Interviewer: What is the target, and where does the binder sit on it?

Designer: It is Ps3, a prophage protein from Bacillaceae. An 82-residue minibinder lies against a largely helical surface where hydrophobic side chains mingle with lysines. The structures and binding effects are computed rather than measured, so however plausible, they remain predictions.

Interviewer: The target's sequence is: MKEKKPSIYDVANYFLYLSSPGTPRSITPLKLQKLTFYAQALNYAMEGEPLFDEDFEAWVHGPVSPELYYEYKNYGSREIDSSTIMKPKLDKKVKNVIKIIWRMYGTKDGKYLENKTHNEKPWQQARNGLDYYQHSNEIIDKTSIKNYYSKKFIVKQTKQ

The starting binder is: MSFYEFFEEVLESARDIEDEEEAREEMAYFLFQLLDQILPPYDDEFSDKIIDLAFDGDFEALFDYLEENGIDPRKIRVRRRR

Co-folded model of the target and the binder:
């Protein structure tokens, strides 16, 4: 049976549908990149498979999809106008991943999420040997994403 | 582990600032398992409500909402993170 797999654009459109311009739940291009990245990470952790096939690259500002970059770059650092986004039709499991990520991070700005990705192995490993400010289009390996975030989401950190 | 045991532990573990992110990750793992186990079809309003109630910590309301929709929370089994 064939799996119905959304594109990264389908996932991004659903986040934008959920967004509220002019509030902490607004979405800038940077924030959109991180939200879609964490949706991919959560799906890997929960299903063992990517949510979508598009890759992320290890840019200075964290994981970036070139697809989403070119789609939304005209907004610069401004929030994306989502006022005309109609509710996308997506499979229930895909929507659940998006909604959970939205509830986890939907009030966090892009800089917060960028800093979070800078402290996580998938981005760090793809940047290995580069200066902190060095531009790179190195693809963040899907296996690295799967291994790191499966541990992060599924392995409890013990506290005393 | 039962649904009630899980929520009690998550509620306790989310009591300080440094644990808030970890508690949200654990909640995501829980919610994915919960929503995957619900067999009758559900709409977006239902899943939105479940997700909101869980992240808001309104666990009594969450349990009541599940029961109102014919889902016995005592029969839901979830795995804690190891």
């Amino acid at each position: 049976m064939k799996e119905k797999k959304p594109s990264i654009y389908d996932v991004a459109n659903y986040f934008l549908y959920l967004s509220s311009p002019g509030t902490p739940r607004s979405i800038t291009p940077l924030k959109l990149q991180k939200l879609t990245f964490y949706a991919q990470a959560l799906n890997y952790a929960m299903e063992g498979e990517p949510l979508f096939d598009e890759d992320f690259e290890a840019w200075v500002h964290g994981p970036v999809s070139p697809e989403l970059y070119y789609e939304y770059k005209n907004y610069g650092s401004r929030e994306i106008d989502s006022s005309t986004i109609m509710k996308p039709k997506l499979d229930k499991k895909v929507k659940n991943v998006i909604k959970i990520i939205w509830r986890m991070y939907g009030t966090k700005d892009g800089k917060y999420l960028e800093n979070k990705t800078h402290n996580e192995k998938p981005w760090q490993q793809a940047r290995n040997g580069l200066d902190y400010y060095q531009h790179s289009n190195e693809i963040i390996d899907k296996t690295s994403i799967k291994n790191y975030y499966s541990k992060k989401f599924i392995v409890k950190q013990t506290k005393q | 582990m039962s649904f009630y045991e899980f929520f009690e532990e998550v509620l306790e573990s989310a009591r300080d600032i440094e644990d808030e992110e970890e508690a949200r990750e654990e909640m995501a793992y829980f919610l994915f398992q919960l929503l995957d186990q619900i067999l009758p079809p559900y709409d977006d309003e239902f899943s939105d409500k479940i997700i909101d109630l869980a992240f808001d910590g309104d666990f009594e309301a969450l349990f009541d909402y599940l029961e109102e929709n014919g889902i016995d929370p005592r029969k839901i089994r979830v795995r804690r993170r190891r």

The first candidate changes binder serine 13 to alanine, phenylalanine 32 to tyrosine and arginine 81 to lysine. The serine has no lasting contact, the phenylalanine rests on target Met46, Glu47 and Val97, and the arginine lies along target Lys152 to Lys156. Does this improve or worsen binding?

Designer: It is predicted to improve it, making this the running best. Binder Tyr32 keeps those neighbors and hydrogen-bonds to target Glu47, while binder Lys81 bonds to target Ala45's backbone. The added hydroxyl may help, but no mutation earns sole credit.

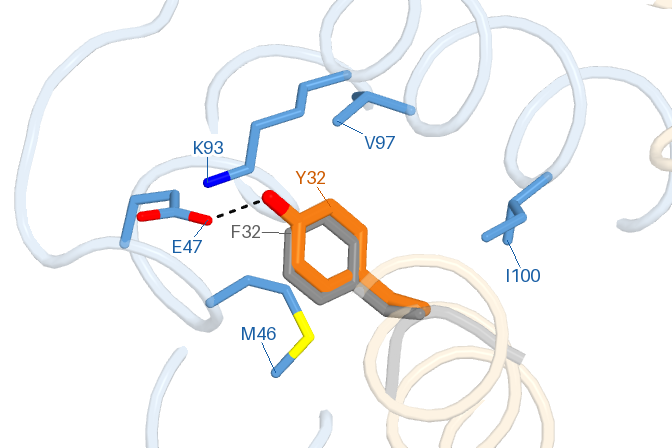
Phenylalanine 32 to tyrosine near target Met46, Glu47 and Val97, with the old side chain gray, the new orange and target residues blue. Dashes in these pictures mark polar contacts in a single prediction; only those that persist from model to model count as bonds in the text.

Interviewer: Binder Arg24 bonds to target Arg103's backbone, Leu31 touches target Ile100, and Tyr42 meets target Lys92 and Asn96. If the running best acquires arginine 24 to lysine, leucine 31 to valine and tyrosine 42 to serine, which way does binding move?

Designer: Probably nowhere; the prediction stays flat, so none is kept. The lysine reaches target Met104, the valine retains Ile100, and the serine loses contact. Gains and losses may cancel.

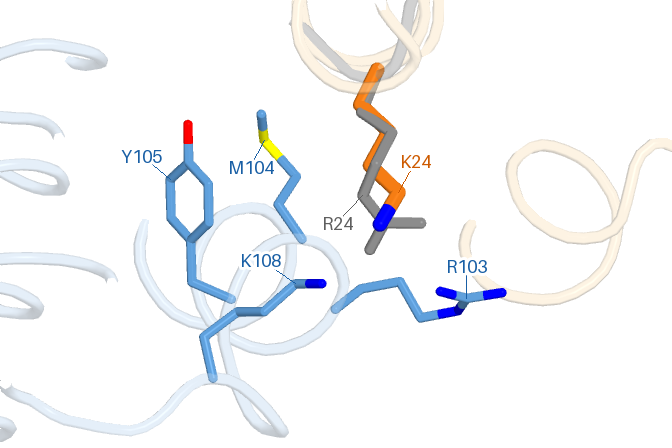
Arginine 24 to lysine near target Arg103, Met104 and Lys108.

Interviewer: Binder Glu25 touches target Met104, Lys152 and Phe153 and pairs with Lys116. I'm curious whether glutamate 25 to leucine, plus arginine 24 to glutamine beside target Arg103, holds the target more firmly.

Designer: No, about as firmly in the prediction, so neither stays. The binder shifts, the leucine keeps the packing without the salt bridge, and the glutamine only grazes target Met104. That bridge may be dispensable.

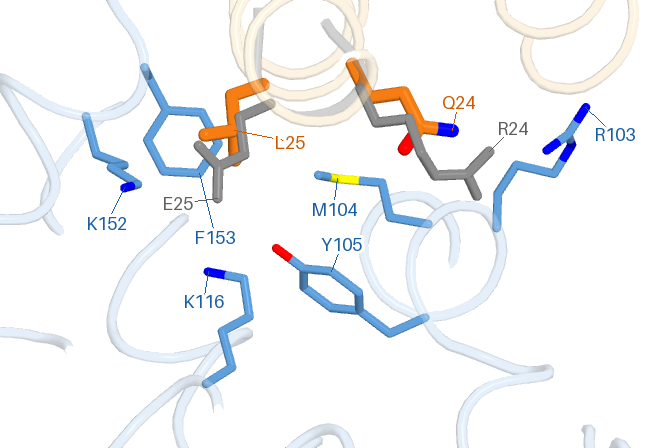
Glutamate 25 to leucine and arginine 24 to glutamine near target Met104, Lys116 and Phe153.

Interviewer: Binder Pro41 brushes target Lys92, where Tyr42 rests while bonding to target Asn96. Suppose someone changes proline 41 to isoleucine and tyrosine 42 to serine. Is that an upgrade?

Designer: More of a wash, as modelled, and the running best stands. The isoleucine finds no partner, but the backbones of binder Ser42 and Leu39 bond to target Lys92, perhaps compensating for the missing ring.

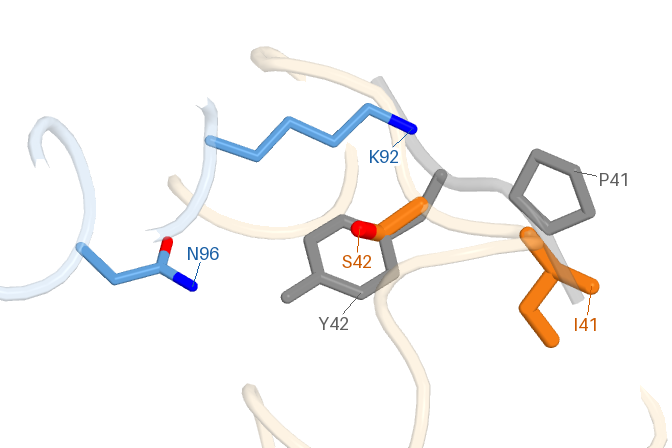
Proline 41 to isoleucine and tyrosine 42 to serine near target Lys92 and Asn96.

Interviewer: Binder Glu25 still pairs with target Lys116, and Glu26 lies against target Val155. Do glutamate 25 to glutamine and glutamate 26 to isoleucine improve or worsen binding?

Designer: They improve predicted binding, and both carry forward. The glutamine keeps its packing, losing both the salt bridge and a like-charge encounter with target Glu120. The isoleucine skims target Phe153 and Val155, and binder Glu21 switches its hydrogen bond from target Tyr112 to Tyr105. Less charge beside hydrophobic residues may help.

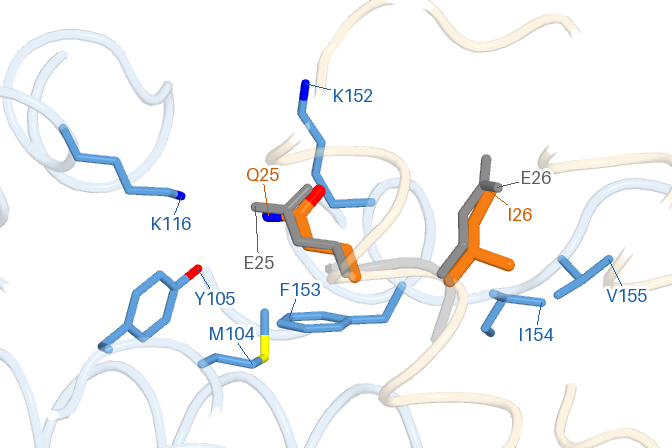
Glutamate 25 to glutamine and glutamate 26 to isoleucine near target Met104, Phe153 and Val155.

Interviewer: Binder Arg24 now sits near the target's similarly charged Lys108. With arginine 24 to methionine, which direction does binding move?

Designer: Upward, the prediction says, so it joins the running best. The methionine settles against target Met104. It probably helps by combining packing with neutrality, whereas lysine stays charged and glutamine hardly makes contact.

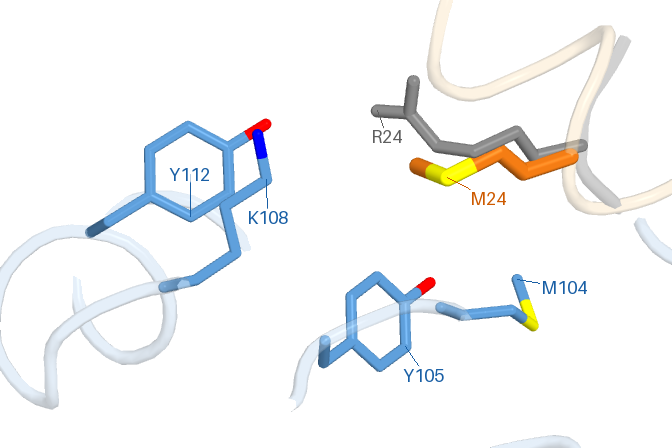
Arginine 24 to methionine near target Met104 and Lys108.

Interviewer: Binder Tyr42 still meets target Lys92 and Asn96. Does tyrosine 42 to asparagine leave the target bound more firmly?

Designer: No, less firmly by prediction, so the tyrosine stays. The asparagine scarcely reaches target Lys92 and loses the Asn96 hydrogen bond. That may be the cost, although both serine candidates break even, possibly helped by their accompanying changes.

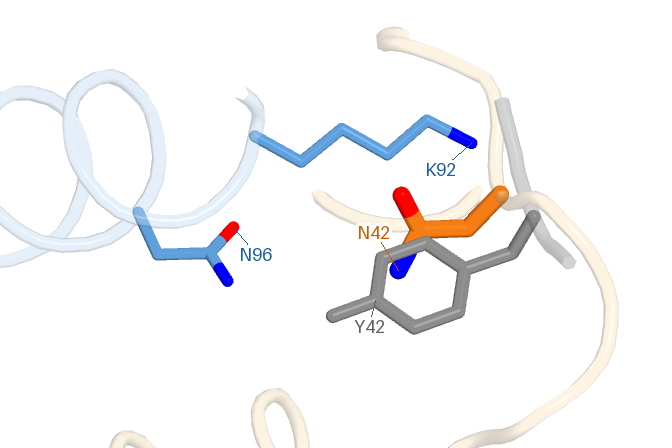
Tyrosine 42 to asparagine near target Lys92 and Asn96.

Interviewer: Binder Glu21 bonds to target Tyr105 and Lys116, Asp48 pairs with target Lys99, and Arg80 grazes target Gln157. Would glutamate 21 to tyrosine, aspartate 48 to tyrosine and arginine 80 to histidine be an upgrade?

Designer: No, a large predicted downgrade, and all are dropped. Binder Tyr21 bonds to target Tyr112, Tyr48 leans on target Lys99, and the histidine has no stable partner. Losing the salt bridges is a plausible cause.

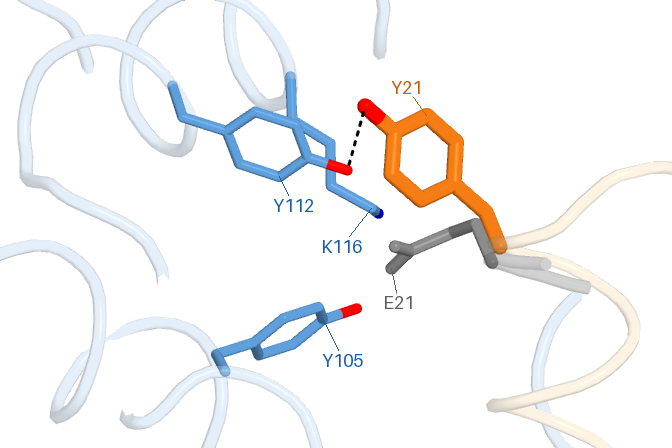
Glutamate 21 to tyrosine near target Tyr105, Tyr112 and Lys116.

Interviewer: Binder Glu9, Tyr32 and Ser47 hydrogen-bond to target Gln157, Glu47 and Lys99, respectively. Do glutamate 9 to tyrosine, tyrosine 32 to glutamate and serine 47 to threonine improve or worsen binding?

Designer: They sharply worsen computed binding and are discarded. The new tyrosine reaches target Val155, but the threonine loses the hydrogen bond and binder Tyr42 disengages. Binder Glu32 gives up packing and faces target Glu47, suggesting repulsion as one contributor.

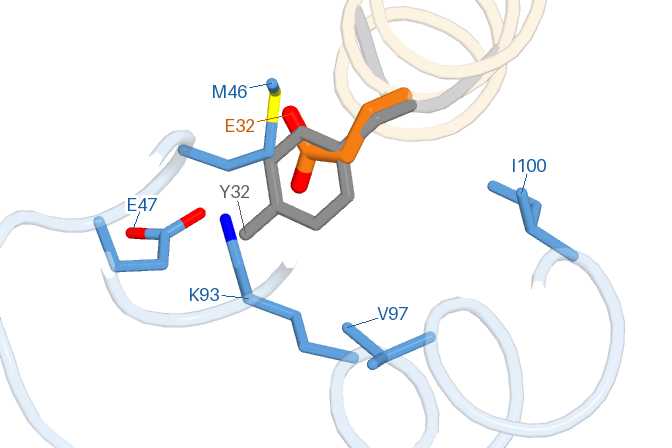
Tyrosine 32 to glutamate near target Met46, Glu47 and Val97.

Interviewer: Imagine glutamate 21 to isoleucine, where the binder meets target Tyr105 and Lys116, with tyrosine 42 to glutamate, where it meets Lys92 and Asn96. Where does binding go?

Designer: Steeply downward in the prediction, so neither is kept. The isoleucine touches target Tyr105 without the hydrogen bond or salt bridge, and the new glutamate makes no lasting contact despite the nearby lysine. Either loss could matter.

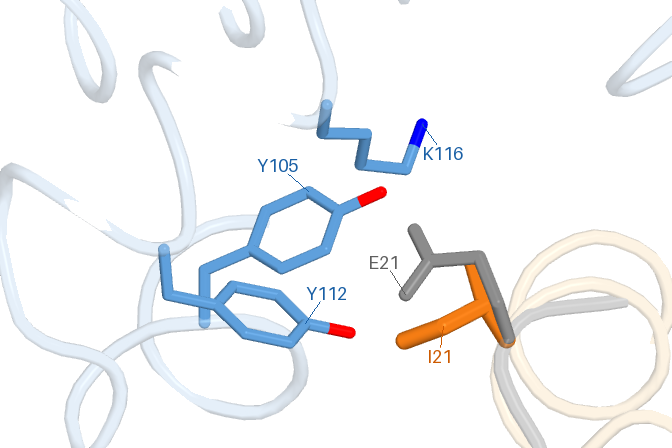
Glutamate 21 to isoleucine near target Tyr105 and Lys116.

Interviewer: Binder Glu20 has no regular target partner, while Asp48 pairs with target Lys99. Do glutamate 20 to arginine and aspartate 48 to histidine give a firmer hold?

Designer: No, the modelled hold is far weaker, and the running best stands. The arginine remains unengaged, and the histidine touches target Lys99 without a salt bridge. As with tyrosine there, contact seems a poor substitute for charge, though the arginine may also disfavor this positive surface.

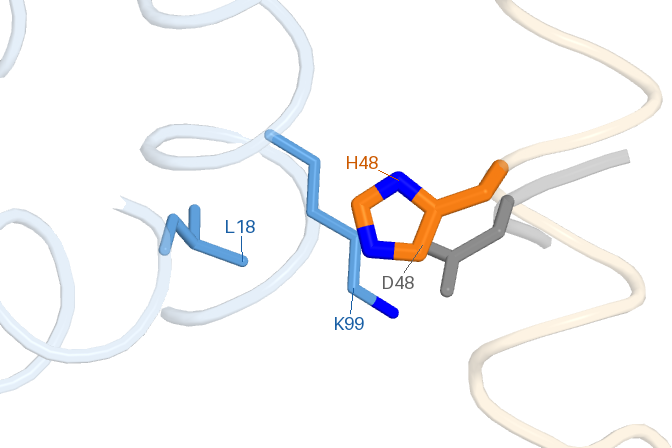
Aspartate 48 to histidine near target Leu18 and Lys99.

Interviewer: Binder Gln37 makes no persistent target contact. Is glutamine 37 to serine an upgrade?

Designer: Yes, a predicted upgrade, and it carries forward. The serine makes none either, so the contacts don't explain it.

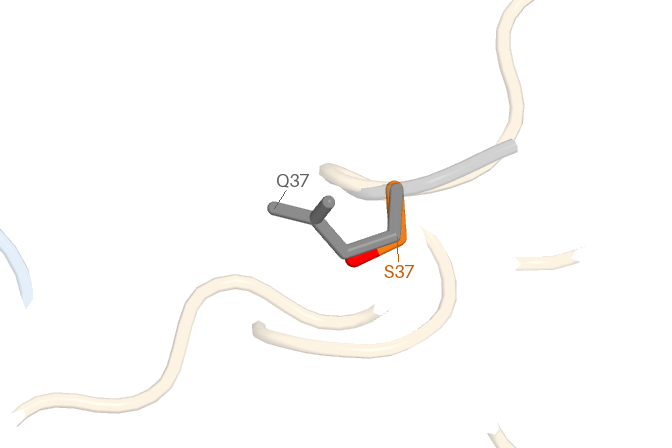
Glutamine 37 to serine, with no target residue near enough to draw.

Interviewer: Binder Gln33 brushes target Met46, and Arg79 lacks a stable partner. Do glutamine 33 to asparagine and arginine 79 to glutamate improve or worsen binding?

Designer: They improve it in the prediction, and both stay. Their own contacts look unchanged. Binder Tyr29 gains packing against target Phe153, but the cause of the improvement is unclear.

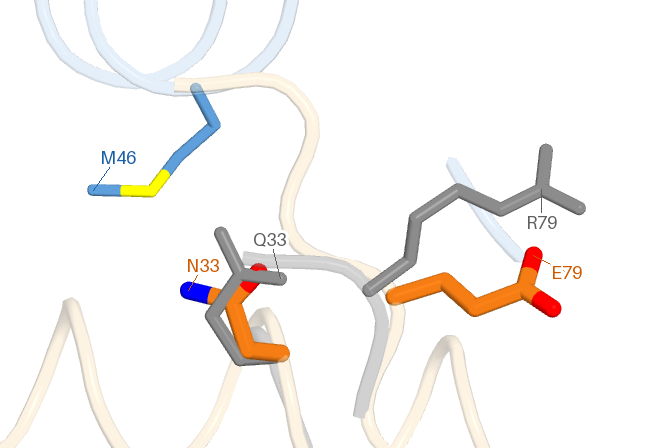
Glutamine 33 to asparagine and arginine 79 to glutamate, shown with target Met46.

Interviewer: Binder Leu35 rests on target Asn96, and Phe55 on target Ile100, Arg103 and Met104. With leucine 35 to methionine and phenylalanine 55 to arginine, which way does binding move?

Designer: Far downward, as computed, so both are dropped. The methionine keeps its contact. The arginine loses the hydrophobic partners and approaches the target's Arg25 and Arg103, while binder Asp56 loses its bridge to Arg103. Lost packing and repulsion are likely contributors.

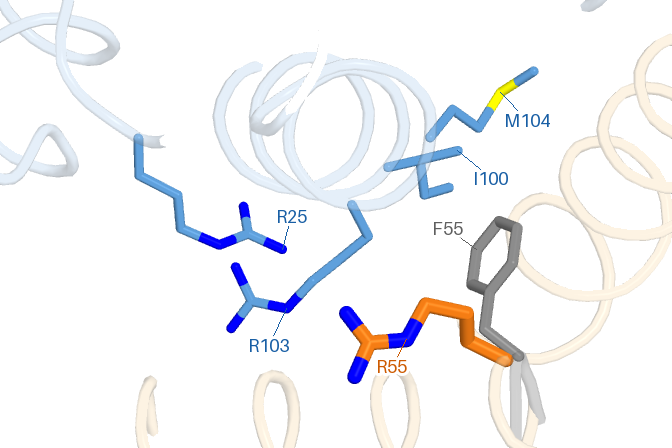
Phenylalanine 55 to arginine near target Arg25, Ile100, Arg103 and Met104.

Interviewer: Binder Leu35 still touches target Asn96, and Arg80 now skims target Val155. Do leucine 35 to glutamate and arginine 80 to lysine hold the target more firmly?

Designer: No, less firmly by prediction, and neither stays. The glutamate hydrogen-bonds to target Asn96, and the lysine loses contact. Binder Ser47 switches from target Lys99 to Asn96, and binder Ile51 leaves target Ile100. Those rearrangements may outweigh the new bond.

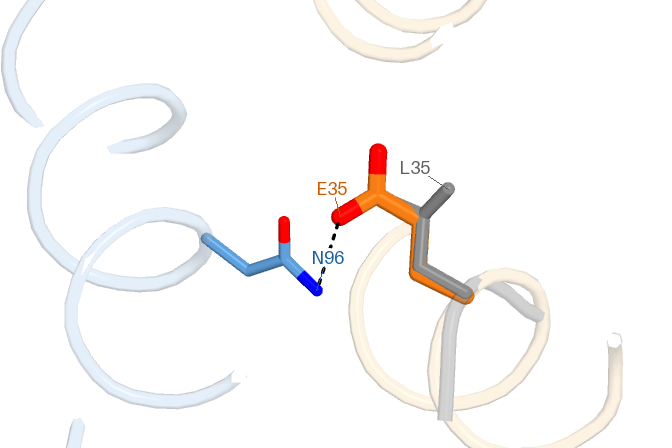
Leucine 35 to glutamate beside target Asn96.

Interviewer: Which design comes out best overall?

Designer: The one carrying Ala13, Met24, Gln25, Ile26, Tyr32, Asn33, Ser37, Glu79 and Lys81. It is predicted to bind far better than the start, with a confidently modelled interface.

Its sequence is: MSFYEFFEEVLEAARDIEDEEEAMQIMAYFLYNLLDSILPPYDDEFSDKIIDLAFDGDFEALFDYLEENGIDPRKIRVERKR

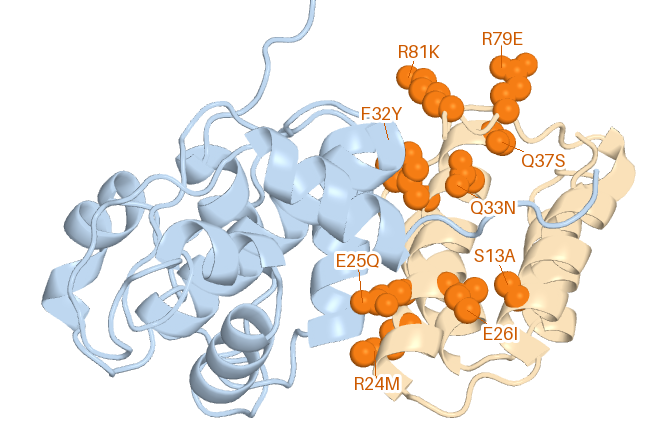
The final complex, with the target pale blue, the binder pale orange and side chains that differ from the start as orange spheres.

Interviewer: What does this target want from a binder?

Designer: The predictions favor uncharged packing flanked by acids, though much of the evidence comes from grouped mutations. Binder Tyr32 covers target Met46 and Val97 while bonding to Glu47, and binder Phe55 covers target Ile100 and Met104. Methionine suits binder position 24, and neutral residues suit 25 and 26, beside target Phe153 and Val155. Binder Leu35 and Tyr42 flank target Asn96.

Around these, they favor binder Glu21 against target Lys116 and Asp48 against target Lys99. Binder Asp44, Asp52 and Asp56 add salt bridges, though no candidate tests them. They argue against removing the acids at 21 and 48, putting acids at 32 or 35, using asparagine or glutamate at 42, or placing a positive charge at 55 among the target's arginines.